# Side-chain swaps in a minibinder against a SnoaL-like domain protein

The target was a SnoaL-like domain protein from *Rosistilla oblonga*.

Target sequence: MSQFSDSPLLQKTREFVERVVNKGEFVEVMQDYFDDNEYVQIEGDGRTLNSKQEIIDFEVDALKSVTKYHGGTIGAIGVAQDDGNGNGVTMAEYSFSYDTTDGKTVVLEETQIAKWKNGKMVYNRYYFNPNA

Starting binder: EAFGFLISAYQSPEQRERAVKLFRYARERGIFDPSDPDDRRTARAYADRLERSGLPDQAAELLRLLE

The predicted pose of the binder on its target:
Amino acid sequence: MSQFSDSPLLQKTREFVERVVNKGEFVEVMQDYFDDNEYVQIEGDGRTLNSKQEIIDFEVDALKSVTKYHGGTIGAIGVAQDDGNGNGVTMAEYSFSYDTTDGKTVVLEETQIAKWKNGKMVYNRYYFNPNA
Amino acid sequence: EAFGFLISAYQSPEQRERAVKLFRYARERGIFDPSDPDDRRTARAYADRLERSGLPDQAAELLRLLE
């Protein structure tokens, strides 16, 4: 494989993570990047979510309790497979933190493994540090 | 109080327009309740921010969600 910079899915992953971490577009990236029909998500605790609509609604509801976003950092980003036609596997490591209405600060350090089909994510598996 | 993330994170004009779309989505999905005092207070606070930032059309659009 000649270079990561040649991967369209790597570029889409960079854009995805930039919009999440640096622009706070948590809901918008789900709307733009997740497949409407085949999306599956595995949470860090093993729970499976089988609906793009359900996860977006959950995130919008959770944002009601966020009082301040502190930003974060973008770590390693990679591509394991990219066939050039929007199918493949990518990974991204990032962190961010925010305050909630109960006065707490949440820090999330997360790694995402994404499977892509026709330019949309159809599968996401999230791993996170529960002690962060 | 509710949606405080949008108030603190969405500072540029482009981001503020996205925030209005998010309120509309939340209204359409039943997550934002225009009869809920906390939701109304948050929308009004954000609309005030929009007006003071030179975006009165967006502020008016947001306030219409309360009707």

All structures and binding outcomes here were computed, with no experimental measurements behind them.

## S8E, R18H, R29Y and I31K

Introducing S8E, R18H, R29Y and I31K into the binder lowered its predicted affinity. Originally, S8 hydrogen-bonded to the backbone of target Y69, R18 and R29 formed salt bridges with target E25 and D57 respectively, and I31 lay against target D57, V60 and D61. The variant could not be placed reliably, but losing both arginines beside acidic residues was a plausible cost.

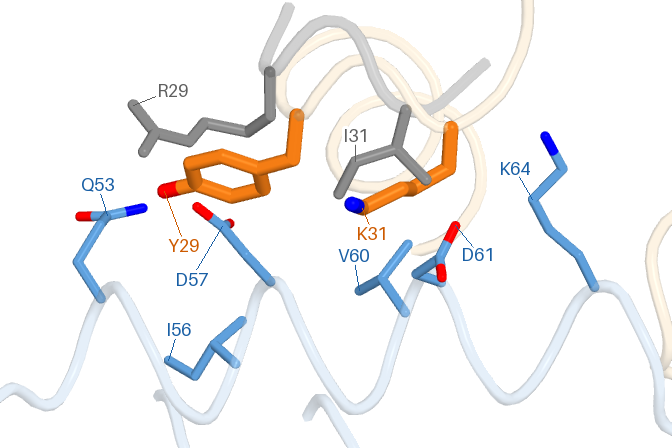
I31K and R29Y overlaid on the earlier pose, with old side chains gray, new ones orange, and target Q53, I56, D57, V60, D61 and K64 blue. Here and below, any dashes link polar atoms that lie close in one sampled model; the discussion ignores those that don't recur across predictions.

## F5K and I31V

In the predictions, F5K with I31V seemed to hurt binding. F5 had nestled against target G24, F26, L63, V66 and Y69. Lysine probably suited this largely nonpolar patch poorly, although its effect could not be separated from that of shortening I31.

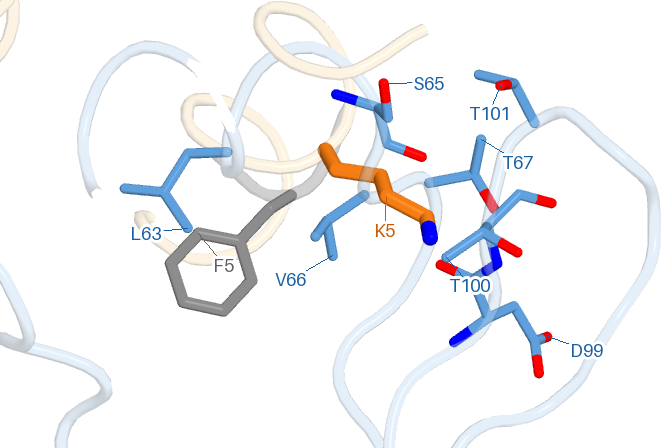
F5K overlaid on the earlier pose, near target L63, S65, V66 and T67.

## Y10W, R18M, L22D and R29E

The variant with Y10W, R18M, L22D and R29E was expected to bind more weakly than the running best, still the starting design. Y10 had hydrogen-bonded to target E28, and L22 had touched target V27. No dependable pose emerged, but acids facing the target's nonpolar V27 and acidic D57 were likely mismatches, and methionine could not keep R18's salt bridge.

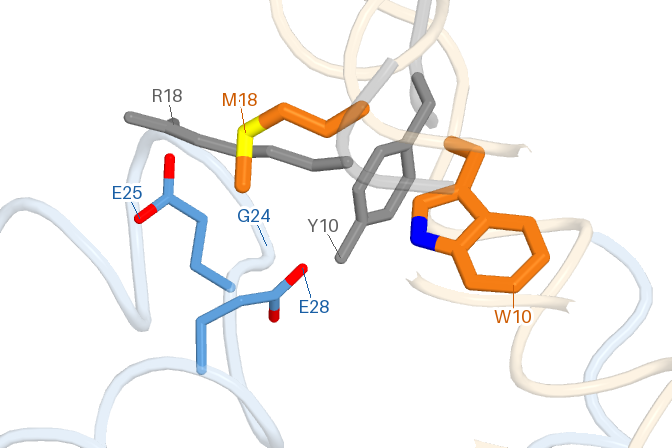
R18M and Y10W overlaid on the earlier pose, near target G24, E25 and E28.

## Y10R

After Y10R, the modelled binder held the target more loosely than the running best did. Arginine might have been expected to pair with target E28, tyrosine's hydrogen-bond partner, yet its contacts remained uncertain. This single swap suggested that tyrosine's shape and hydroxyl mattered more here than complementary charge.

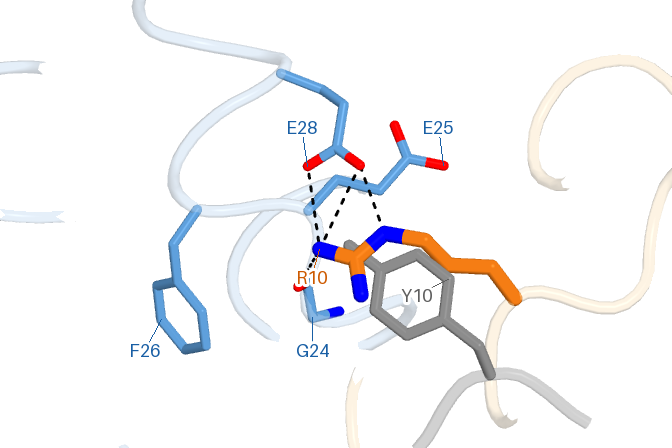
Y10R beside target G24, E25, F26 and E28.

## R29A

Introducing R29A alone reduced predicted affinity. Arginine had rested against target Q53 and D57, forming a salt bridge with the latter. Alanine has neither the reach nor the charge for this, which probably explained the loss.

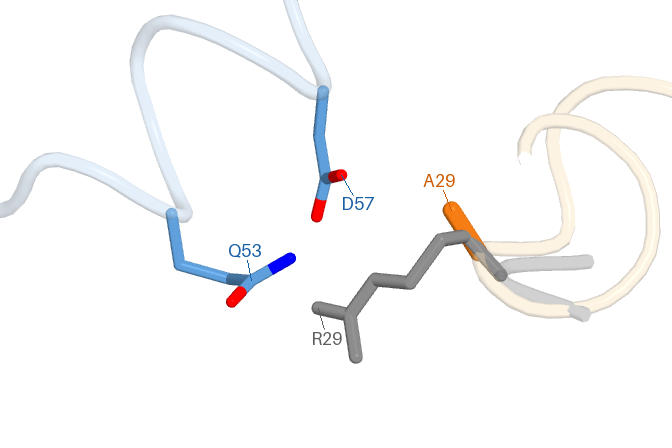
R29A overlaid on the earlier pose, near target Q53 and D57.

## E1Q, F5H, I31L and D39E

Together, E1Q, F5H, I31L and D39E appeared to harm computed binding. E1 had only grazed the target, while D39 had formed a salt bridge with target K64. Without a trustworthy pose, the cause stayed open: histidine made position 5 more polar, and leucine changed the branching at closely packed position 31.

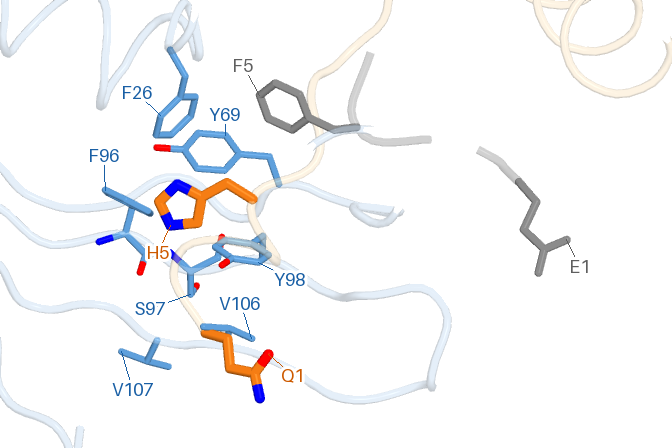
F5H and E1Q overlaid on the earlier pose, with target residues including F26, Y69, F96 and Y98.

## G4E and D39E

The G4E and D39E variant was expected to bind more tightly than the running best, and both swaps were carried forward. E39 kept the salt bridge to target K64. E4 only brushed target V66 and T67, losing glycine's backbone hydrogen bond to V66, and binder S8 lost its bond to target Y69. These contacts did not explain the gain.

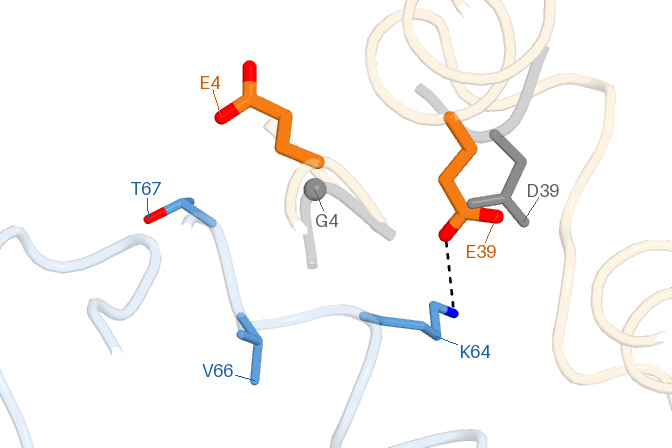
G4E and D39E beside target K64, V66 and T67.

## L22I and A26F

After L22I and A26F, the binder was predicted to hold on far more loosely than the running best. L22 had leaned on target V27, while A26 had scarcely reached target V60. The new arrangement was unresolved, but a bulky ring may have crowded the interface, or isoleucine's branching near the backbone may have unsettled the binder's second helix.

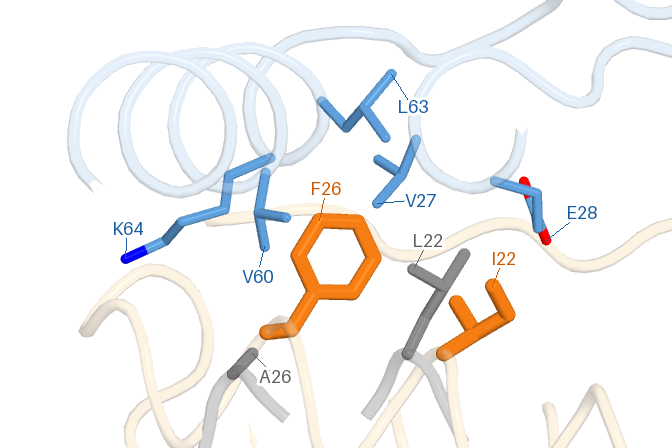
L22I and A26F overlaid on the earlier pose, near target V27, E28, V60, L63 and K64.

## F3M, F5D, Q15N and I31K

Introducing F3M, F5D, Q15N and I31K sharply lowered predicted affinity. F3 had contacted target K64, and Q15 had hydrogen-bonded to the backbone of target K23. Charges at positions 5 and 31 probably clashed with the nonpolar surface around target V60, L63 and V66, though neither swap was tested alone.

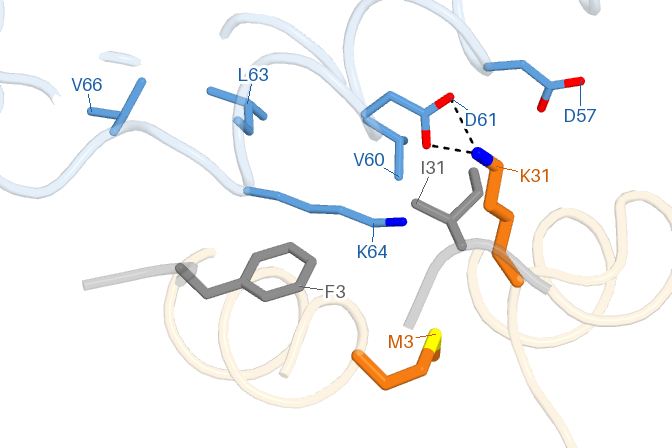
I31K and F3M beside target D57, V60, D61, L63, K64 and V66.

## A2V, I7D, F32L and T42S

The combination of A2V, I7D, F32L and T42S seemed to help modelled binding greatly and became the running best. In the binder's opening loop, V2 settled against target K64, which alanine had hardly reached. The other swapped positions made no lasting target contact before or after. Elsewhere, R18 gained a salt bridge with target E28, while L22 lost contact with target V27. The new contacts may have helped, but no single swap could be credited.

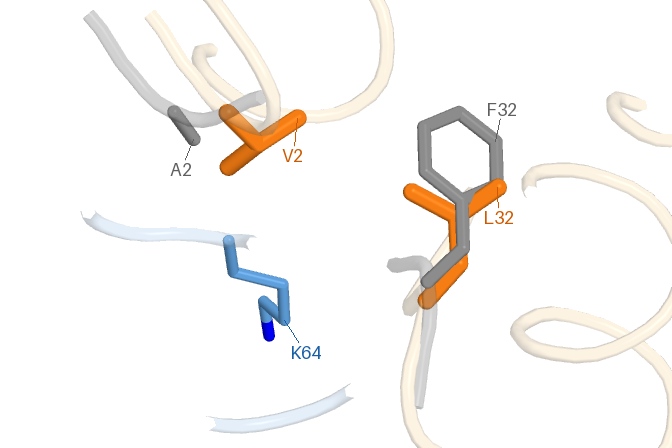
A2V and F32L with target K64.

## E4Q and A26V

The variant carrying E4Q and A26V was expected to bind much more weakly than the running best. In that running best, E4 lay against target T67 and shared a backbone hydrogen bond with target V66. Glutamine could in principle do both, so the lost charge or the added bulk at position 26 might have been responsible.

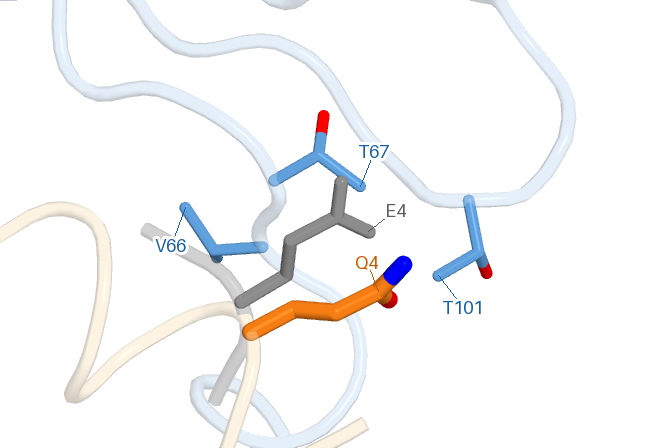
E4Q overlaid on the earlier pose, near target V66, T67 and T101.

## R29V and E39D

After R29V and E39D, the binder's predicted grip was far looser than that of the running best. Valine could not replace arginine's salt bridge to target D57, echoing R29A. Aspartate at position 39 had paired with target K64 in the starting design, making R29V the likelier cause, though this remained an inference.

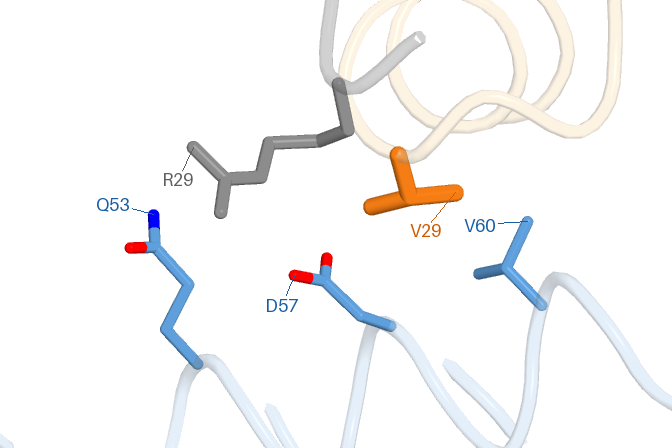
R29V overlaid on the earlier pose, near target Q53, D57 and V60.

## E17K

Introducing E17K greatly raised predicted affinity, and the swap was kept. Neither glutamate nor lysine at this site in the second helix touched the target steadily, but binder L22 regained its contact with target V27. The effect was presumably indirect: reversing the charge may have adjusted the helix or favored its approach to an acidic target surface.

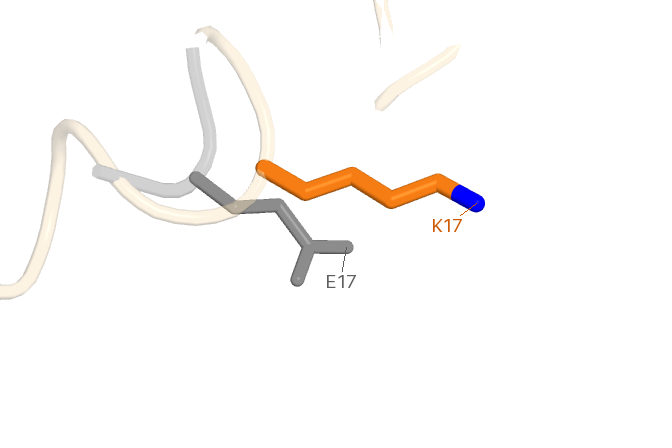
E17K, with no target residue close enough to draw.

## E1R, E4R, R18Y and R29Y

The swaps E1R, E4R, R18Y and R29Y seemed to hurt computed binding badly. E1 had been peripheral, and E4 had rested on target T67. R18 had paired with target E25 and E28, and R29 with target D57. Tyrosines could not form those salt bridges, and arginines near the start of the chain apparently failed to compensate.

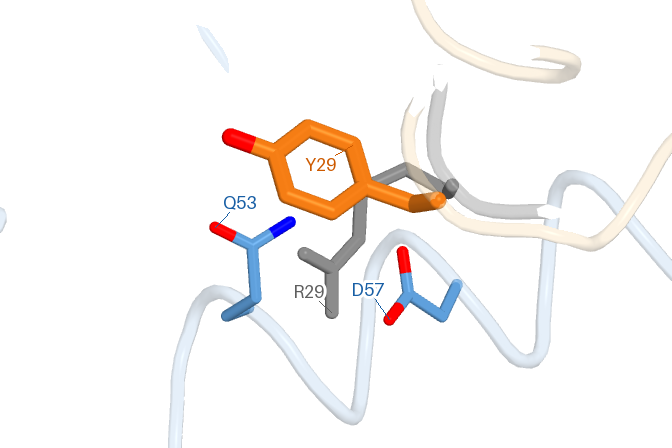
R29Y overlaid on the earlier pose, near target Q53 and D57.

## E1K, E4L, Y10N and R29H

The E1K, E4L, Y10N and R29H variant was expected to bind far more weakly than the running best. Y10 had lain across target E25 and E28, a span that asparagine would struggle to cover. Histidine, shorter than arginine and mostly neutral, was probably a poor partner for target D57, although no reliable structure confirmed either idea.

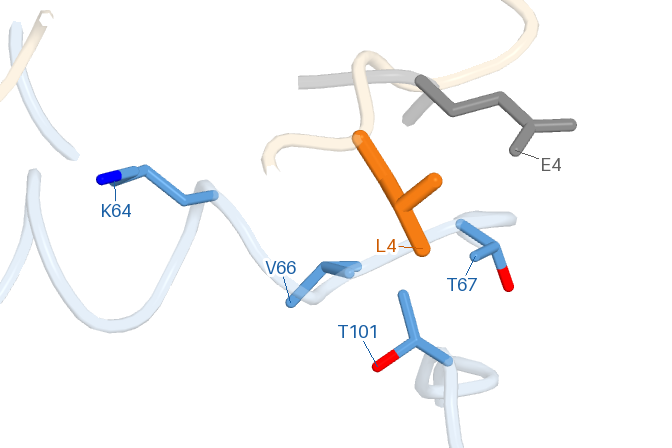
E4L overlaid on the earlier pose, near target K64, V66, T67 and T101.

## E1Y, Y10H, R18L and I31F

After E1Y, Y10H, R18L and I31F, the modelled binder held on much more loosely than the running best. Leucine removed the charge behind R18's salt bridges, and histidine shortened the reach toward target E28. I31 had fitted against target D57, V60, D61 and K64, where phenylalanine may have been too large. The contributions could not be separated.

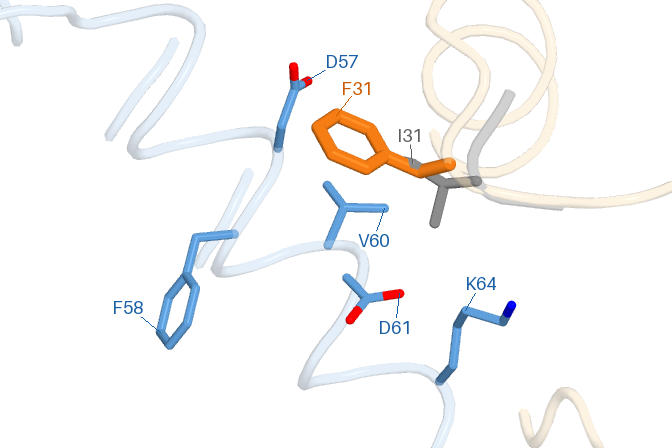
I31F overlaid on the earlier pose, near target D57, F58, V60, D61 and K64.

## The final design and what the target favors

The best design carried A2V, G4E, I7D, E17K, F32L, D39E and T42S. It was predicted to bind far better than the start, with a confidently modelled interface.

Final binder: EVFEFLDSAYQSPEQRKRAVKLFRYARERGILDPSDPDERRSARAYADRLERSGLPDQAAELLRLLE

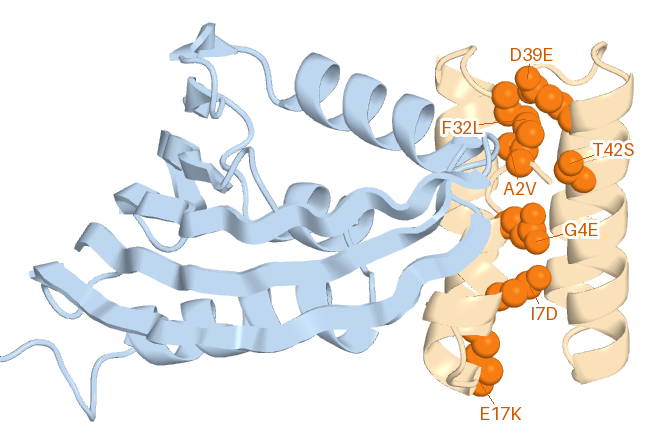
The final complex, with the target pale blue, the binder pale orange and side chains changed from the start as orange spheres.

The predictions favored a nonpolar center flanked by complementary charges. Binder F3, F5, L22, Y25 and I31 together covered target V27, I56, V60, L63 and V66. Around them, arginine at position 18 paired with target E25 and E28, arginine at 29 with target D57, and glutamate at 39 with target K64. Y10 hydrogen-bonded to target E28 and Y25 to target Q53 and D57, while F3, F5, S8 and Q15 bonded to the target's backbone.

Single swaps gave the clearest support to tyrosine at 10, arginine at 29 and, outside the direct contacts, lysine at 17. Combined swaps argued more tentatively against charges at 5, 22 and 31, extra bulk at 26, and removing R18.